Antibody mutations against bacterial ApaG

An arginine on one strand of the bacterial protein ApaG lies among aromatic and acidic side chains from the starting antibody Fv. Every structure and binding effect described here comes from computation, not experiment.

Target sequence: MHTTDSQPSARPDTPPDIEVIAVPTFLAQHSDVTQNRFVFAYSITLHNRGHEAARLLERHWIITHADGQTEVVRGPGVVGEQPLLEPGASYTYSSGAVIPTPVGTMHGDYLFVRANGERFTVPIPSFTLSIPRVLH

Starting Fv: VH: EVQLQESGPSLVKPSQTLSLTCSVTGDSIAANYWSWIRKFPGNKLEYMGYILFDGITMYHPSLKSRISITRDTSKNQHYLQLSSVTTEDTATYYCANDELEYWGEGTLVTVSA VL: DIVLTQSPATLSVTPGDSVSLSCRASQSVDNFLHWYQQKSHESPRLLIKYATESVSGIPSRFSGSGSGTDFTLSINSVETEDFGMYFCQQDKKFPWTFGGGTKLEIK

Predicted starting complex, target first:
């Protein structure tokens, strides 16, 4: 029973117009475990499944470390770009995150705008940043 | 740090074109979008429009027939032109960045016969 | 156009008081509501973005709450430098609009 879980922001049977796929990778060669420095790359694919073009304006990330501390990153664009996604188009970029724990999570949203000036957000599903278990 | 500075004439006659320059330092106008806002006597603020990094513009509907926002990325400047001005266009004009976090100092433009 | 109605129009307080300023939107703007301070002869200064998010360099006594149509800017223990005009601004739907402002003045 979820009477206290009062307001999901979106219905499960209505997919977002813009699909977000995130693929993280641990970068062992850029990390320093002795200094608690864990470097990850993540590849983001944005796919416009809608019938209207939309332009990405801002990114908003919430990064949670295994110790429970959080970092918030908000800024214009992604990798210096604010791509226009035509209907059916995809845009893929890569970026990085450095966290002080071997495990963490990322989630957030992207801010988009339509040609008529209406703004909307697209959630980024939570994904895990984790070192491979075999790296003892 | 992003800094913005408006420049242009402070007095314009009715029916003329108001032309202002916004000079940006500390960030490139080849990214994001850049805004013009004005504040009328009596503290009424109006968002006039923006120009995206790729040159696409969005204008307040009431100004669409008279407004032009342009840019020169080599000078890191963007420009406001407002044609056919009347005394109702007397205001302090500001430029600002995309989040409206950094504003220029503002320039008072008086339209007087 | 989305109309933002701010109340009260003027708020007279003594330094040290805690106050709340209201902004009501004519239709939902989700969290696309931002708060600005403007003192005499100065440019607007962003205080709170996206209804509740802090802005770097802004004192922690400023906080924002609300979503949809009803928004509040709170100032905990007003200081003398806080007197001036406060505006809300929406960027959910173009044209983007500002509220009429609340003047915060010394009692």
């Amino acid at each position: 029973m979820h009477t206290t879980d009062s307001q999901p922001s979106a219905r499960p049977d209505t997919p977002p117009d813009i699909e977000v796929i995130a693929v993280p990778t641990f970068l062992a060669q850029h990390s320093d475990v002795t200094q608690n420095r864990f470097v990850f790359a993540y590849s983001i694919t944005l796919h416009n499944r809608g019938h209207e073009a939309a332009r990405l304006l801002e990114r908003h990330w919430i990064i949670t470390h295994a110790d429970g501390q959080t970092e918030v990153v908000r800024g214009p664009g992604v990798v210096g770009e604010q791509p226009l996604l035509e209907p059916g188009a995809s845009y893929t970029y890569s970026s990085g995150a450095v966290i002080p724990t071997p495990v963490g999570t990322m989630h957030g949203d992207y801010l988009f705008v339509r040609a008529n000036g209406e703004r909307f957000t697209v959630p980024i599903p939570s994904f895990t940043l984790s070192i491979p278990r075999v790296l003892h | 740090e992003v800094q913005l500075q408006e420049s242009g004439p402070s007095l314009v006659k009715p029916s003329q074109t108001l032309s202002l320059t916004c000079s940006v330092t500390g960030d490139s106008i080849a990214a994001n979008y850049w805004s013009w806002i004005r504040k009328f006597p009596g503290n009424k603020l109006e968002y006039m429009g923006y120009i995206l990094f790729d040159g696409i513009t969005m204008y307040h509907p009431s100004l669409k027939s008279r407004i032009s926002i342009t840019r020169d990325t080599s000078k890191n400047q963007h420009y406001l032109q407002l044609s056919s001005v009347t005394t109702e266009d007397t205001a302090t004009y500001y430029c600002a960045n995309d989040e409206l976090e950094y504003w220029g100092e503002g320039t008072l433009v008086t339209v007087s016969a | 156009d989305i109309v933002l109605t701010q109340s009260p129009a003027t708020l007279s307080v003594t330094p040290g008081d805690s106050v709340s300023l209201s902004c009501r939107a004519s239709q939902s703007v989700d969290n696309f509501l931002h708060w600005y301070q403007q003192k005499s002869h100065e440019s607007p200064r962003l205080l709170i973005k996206y209804a509740t998010e802090s802005v770097s360099g802004i004192p922690s006594r400023f906080s924002g709450s609300g979503s949809g149509t009803d928004f509040t800017l709170s100032i905990n223990s007003v200081e003398t430098e806080d007197f001036g005009m406060y505006f809300c601004q929406q960027d959910k739907k173009f044209p983007w609009t500002f509220g009429g402002g609340t003047k915060l003045e010394i009692k």

HC and LC mark the antibody's heavy and light chains, each numbered sequentially rather than by an antibody scheme. That arginine is target R119, and the site also takes in R55, E58, R74 and the loops around P76 to Q82 and G117.

1. What does HC I56→D do in CDR-H2, where the isoleucine only grazes target R55? It is predicted to strengthen binding, and the variant becomes the running best. The aspartate also makes only slight contact with R55, so no new bond explains the gain. A negative charge near the arginine may help at a distance.

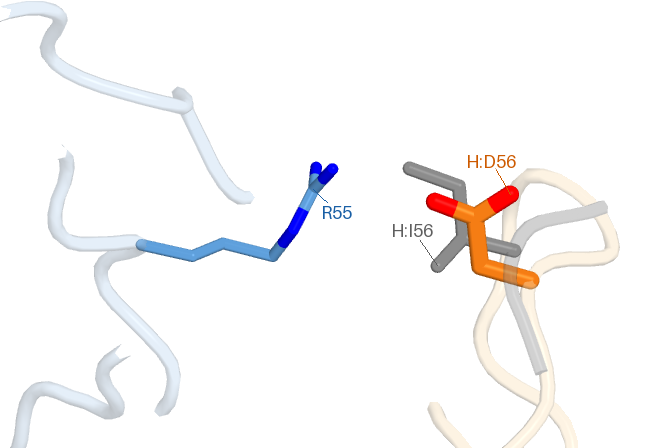
HC I56→D beside target R55, with the old side chain in gray, the new one in orange and the target in blue. Each close-up shows one of several predicted models, with close polar atoms joined by dashes; a bond that most other predictions lack is treated as absent in the text.

2. What happens when LC E53→Q and LC D91→N are made together? E53 in CDR-L2 forms a salt bridge with target R74, while D91 in CDR-L3 lies against target R119 and pairs with its charge. The modelled interaction gets weaker, and both mutations are dropped. No reliable pose emerges. Lost charge pairing is a plausible cause, but this variant cannot say which mutation matters.

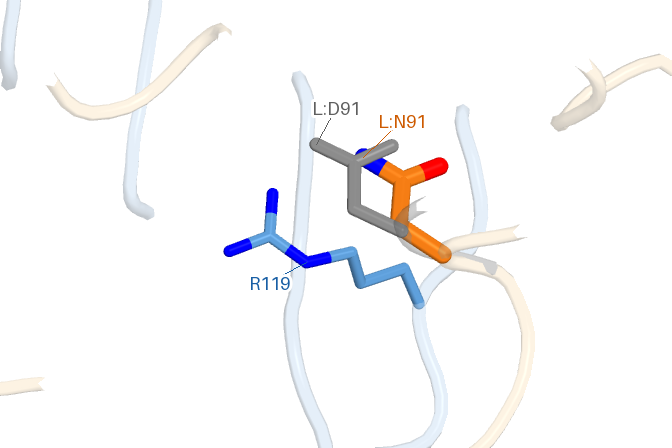
LC D91→N beside target R119.

3. How does LC E53→Q fare alongside LC D91→S, replacing the same partners of target R74 and R119? This pair is predicted to weaken binding greatly and is not kept. The pose is again uncertain. Since only position 91 differs from the previous variant, the shorter serine seems a poorer stand-in for aspartate than asparagine is.

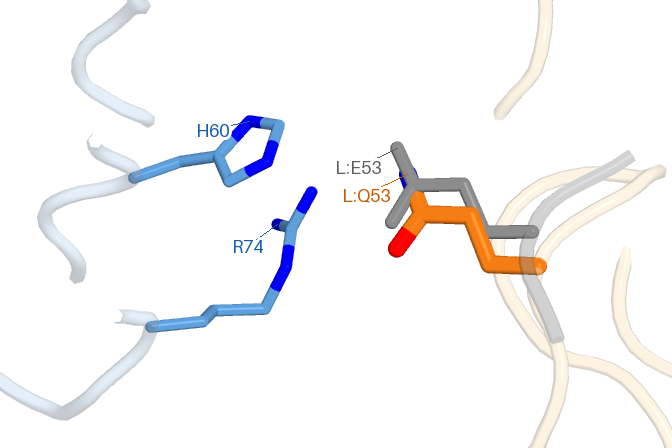
LC E53→Q with target H60 and R74.

4. What does LC D91→E do where aspartate forms the salt bridge with target R119? The modelled interaction gets much weaker, so D91 stays. No dependable pose is found. Glutamate keeps the charge but is one carbon longer, which suggests that there is little room for extra reach here.

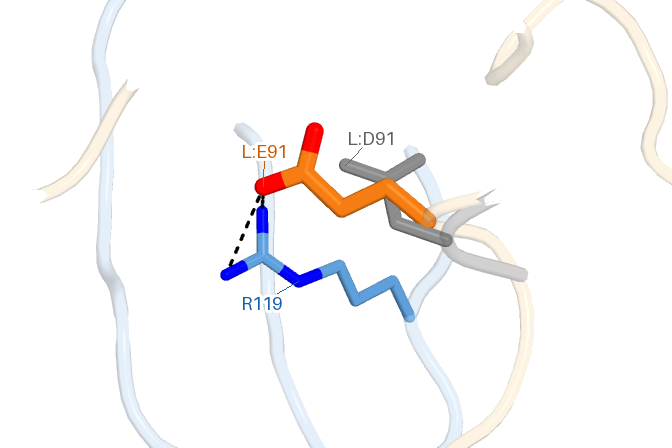
LC D91→E next to target R119.

5. And LC D91→N alone, at that same contact with target R119? Predicted binding is about unchanged, and the running best stands. Asparagine still rests against R119, without the salt bridge, so size and shape appear to count for more than charge at this position. The loss in variant 2 then points to LC E53→Q, either by itself or in combination.

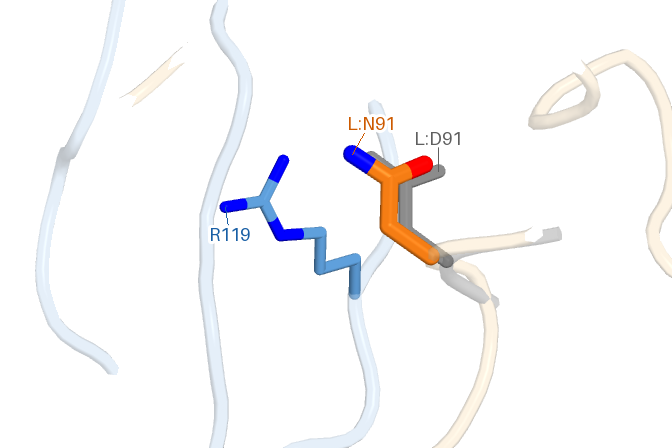
The single mutation LC D91→N with target R119.

6. What follows from LC F32→D in CDR-L1, where the ring lies against target L111, R119, F120 and T121? A large weakening of binding is predicted, and F32 is retained. The variant has no trustworthy pose. Although aspartate could in principle attract R119, it probably cannot replace a broad ring covering a partly nonpolar surface.

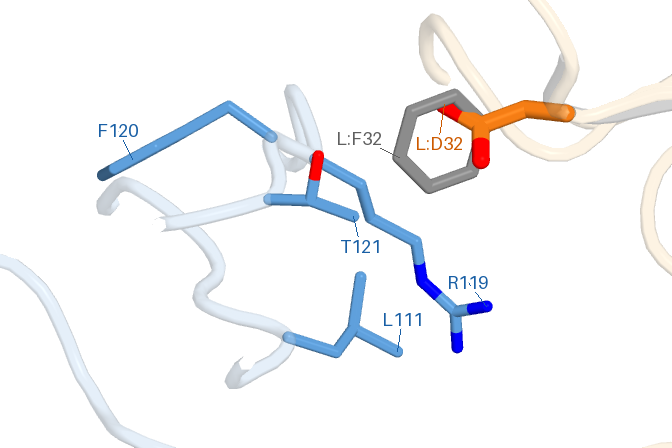
LC F32→D laid onto the earlier design's pose, with target L111, R119, F120 and T121.

7. What about LC K92→L in CDR-L3? The lysine lies along target E118 and forms a salt bridge with it, and the residue also hydrogen-bonds to the backbone of target R119. The modelled interaction gets far weaker, and the mutation is discarded. With no settled pose to inspect, the likely explanation is that leucine offers the acidic E118 no partner.

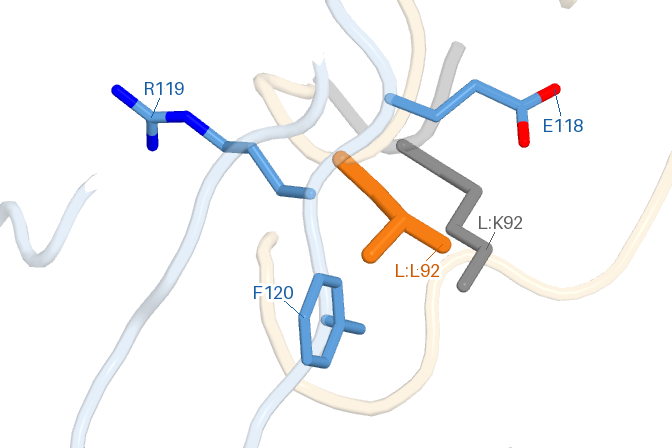
LC K92→L with target E118, R119 and F120.

8. How does HC D98→I play out in CDR-H3, where the aspartate sits near the like charge of target E58? Predicted binding hardly moves, so the mutation is not carried forward. Isoleucine makes no lasting contact with the target. HC Y33, L52 and F53 gain contact with target P76, L57 and G80, respectively, but Y33 loses its hydrogen bond to R119. These shifts and the relief of repulsion may roughly cancel.

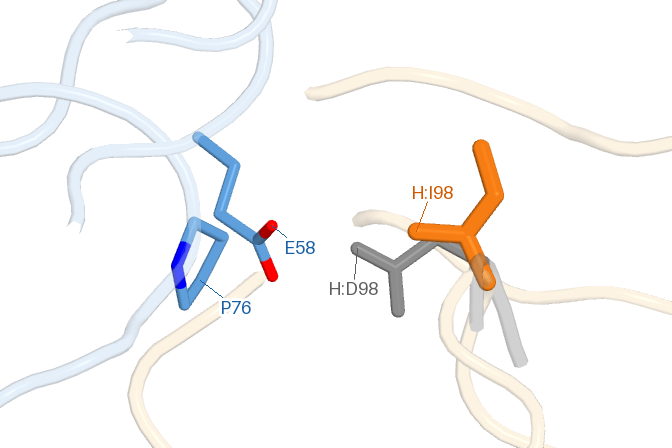
HC D98→I near target E58 and P76.

9. What comes of HC N32→S in CDR-H1, where the asparagine just brushes target P76? The modelled interaction gets stronger, making this variant the running best. Serine hardly reaches P76 either, but HC Y33 gains a hydrogen bond to target E58, and HC F53 settles against P76 and G80. The smaller side chain may let these neighbours sit better.

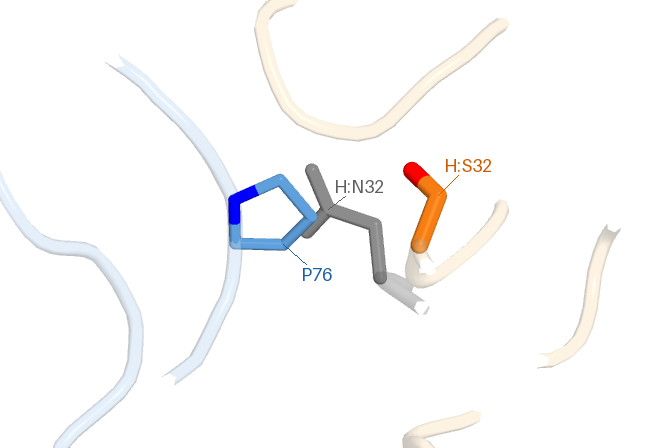
HC N32→S near target P76, with the old binder laid onto the new pose.

10. What is the effect of HC F53→Y in CDR-H2? The phenylalanine nestles against target P76, G77, G80, E81 and Q82, with a backbone hydrogen bond to Q82. The mutation is predicted to weaken binding and is left behind. Tyrosine hydrogen-bonds to the G80 backbone but gives up the broad packing, and HC Y33 loses its bond to target E58. The added hydroxyl seems to push the ring out of a snug fit.

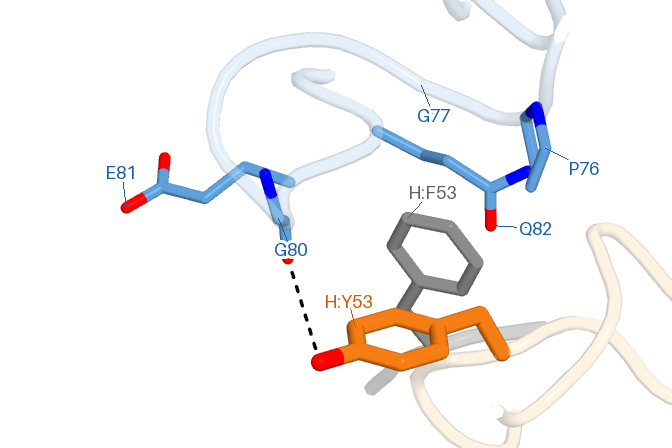
HC F53→Y with target P76, G77, G80, E81 and Q82.

11. Where does HC A31→L lead, given that this CDR-H1 alanine only skims target P76? The modelled interaction gets weaker, so A31 remains. Leucine finds no steady contact of its own. HC Y33 now touches target L57, HC M58 touches N116, and LC Y50 hydrogen-bonds to E58. However, the Y33 bond to E58 and the HC F53 contacts with P76 and G80 disappear, so leucine may disturb the seating that came with HC S32.

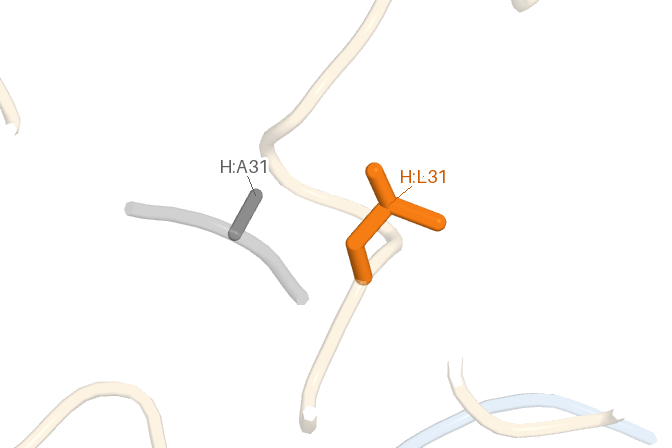
HC A31→L, with the old binder laid onto the new pose and no target residue close enough to draw.

12. What does LC W96→F change in CDR-L3, where the tryptophan lies against target R119? Binding is predicted to stay much the same, and the running best keeps W96. Phenylalanine holds the R119 contact, although LC D91 no longer packs closely against that arginine. Either aromatic face appears to serve.

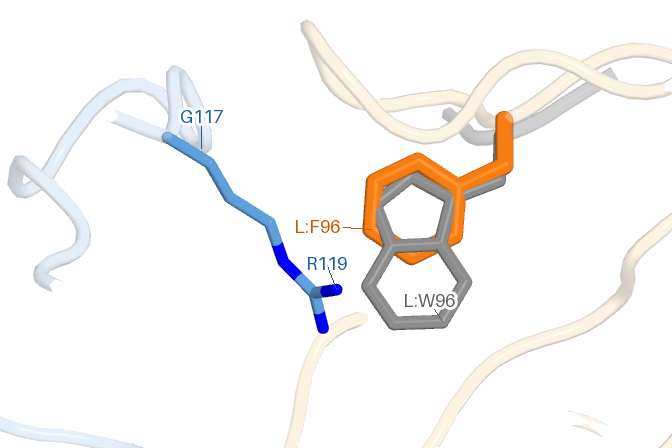
LC W96→F with target G117 and R119.

13. How does HC A31→N compare at the alanine's glancing contact with target P76? The modelled interaction is essentially level, and the mutation is not adopted. Asparagine touches P76 just as lightly. This edge position seems to accept a modest polar residue more readily than the bulkier, nonpolar leucine.

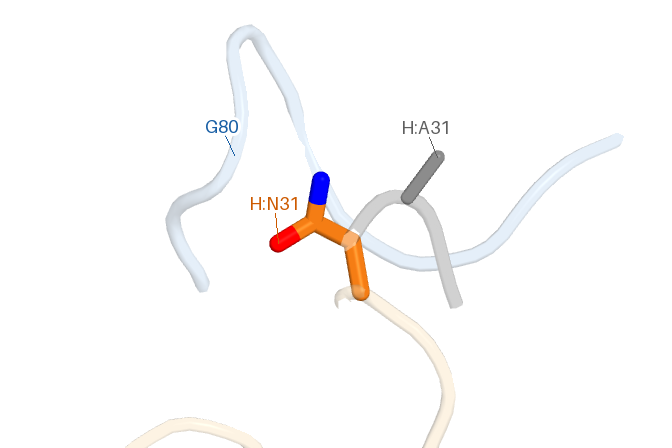
HC A31→N near target G80.

14. What happens with LC K92→A, at the lysine that pairs with target E118 and bonds to the R119 backbone? Binding is predicted to weaken sharply, and K92 stays. No pose can be assigned with confidence. Alanine, like leucine, is uncharged, and it also lacks the length to lie along E118.

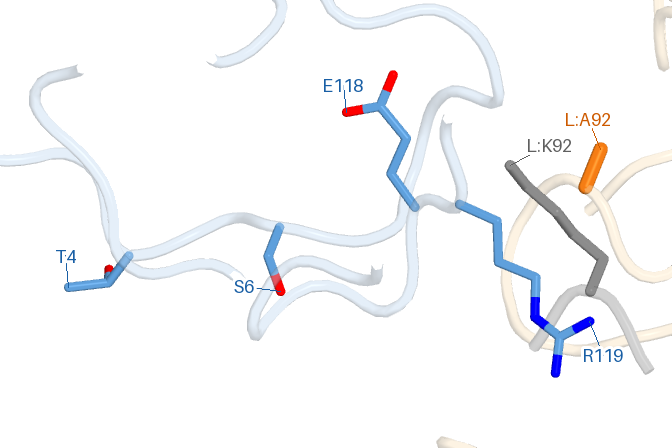
LC K92→A with target T4, S6, E118 and R119.

15. What does LC K92→L do now that the running best carries HC S32, with the lysine still engaging target E118 and R119? The modelled interaction gets weaker, though less severely than in variant 7, and the mutation is again set aside. Leucine touches R119 and keeps the backbone-to-backbone hydrogen bond, but the E118 contacts are gone, as is the backbone bond from LC F94 to target G117. All the substitutions at LC 92 fit a need for the lysine's positive charge and reach.

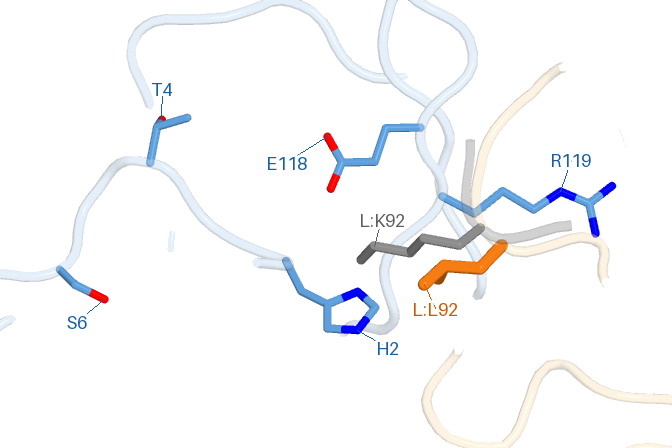
LC K92→L with target H2, T4, S6, E118 and R119.

16. What do HC D98→G and HC E99→S do together? Both CDR-H3 acids sit near the negatively charged target E58, and D98 also touches target P76. The pair is predicted to strengthen binding greatly and becomes the running best. Glycine just grazes target R119 and serine just grazes E58, while LC F94 loses its backbone bond to target G117. Relief of charge repulsion is the likely benefit, perhaps helped by smaller side chains. Neither mutation can be credited alone, and the level result of HC D98→I hints that removing only that charge may not suffice.

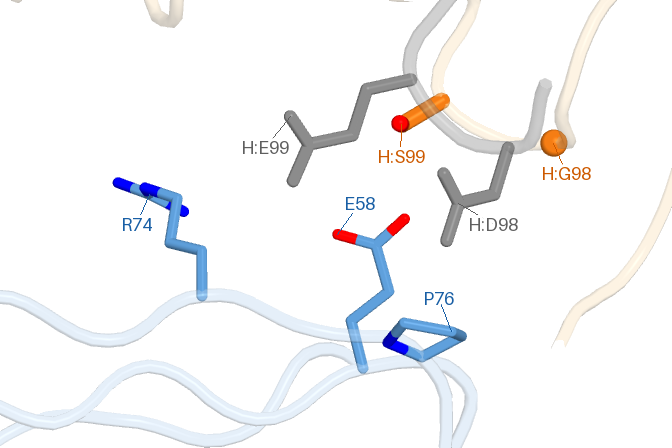
HC D98→G and E99→S with target E58, R74 and P76.

The best design overall carries HC N32→S, I56→D, D98→G and E99→S, with the LC unchanged. It is predicted to bind far more strongly than the starting Fv, and its interface is modelled with confidence.

Final Fv: VH: EVQLQESGPSLVKPSQTLSLTCSVTGDSIAASYWSWIRKFPGNKLEYMGYILFDGDTMYHPSLKSRISITRDTSKNQHYLQLSSVTTEDTATYYCANGSLEYWGEGTLVTVSA VL: DIVLTQSPATLSVTPGDSVSLSCRASQSVDNFLHWYQQKSHESPRLLIKYATESVSGIPSRFSGSGSGTDFTLSINSVETEDFGMYFCQQDKKFPWTFGGGTKLEIK

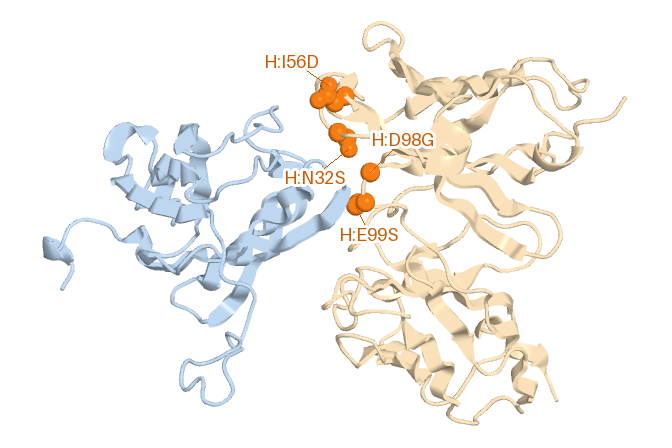
The final complex, with the target in pale blue, the binder in pale orange and the side chains that differ from the start as orange spheres.

What, then, does this target want from a binder? Around target R119, the predictions favor aromatic rings at LC 32 and 96 and a side chain of aspartate's size at LC 91, where asparagine also serves. They favor lysine at LC 92 for target E118, and acids facing the outer arginines: HC D54 and D56 both form salt bridges with R55 in the final model, as LC E53 does with R74, although E53 is never mutated alone. HC F53 suits the stretch from P76 to Q82, and HC Y33 hydrogen-bonds to E58 and R119, apparently helped by a small residue at HC 32. Near target E58, they favor small, uncharged residues at HC 98 and 99.

They argue against a pair of acids beside E58, glutamate at LC 91, aspartate in place of the LC 32 ring, nonpolar replacements for LC K92, tyrosine at HC 53 and leucine at HC 31.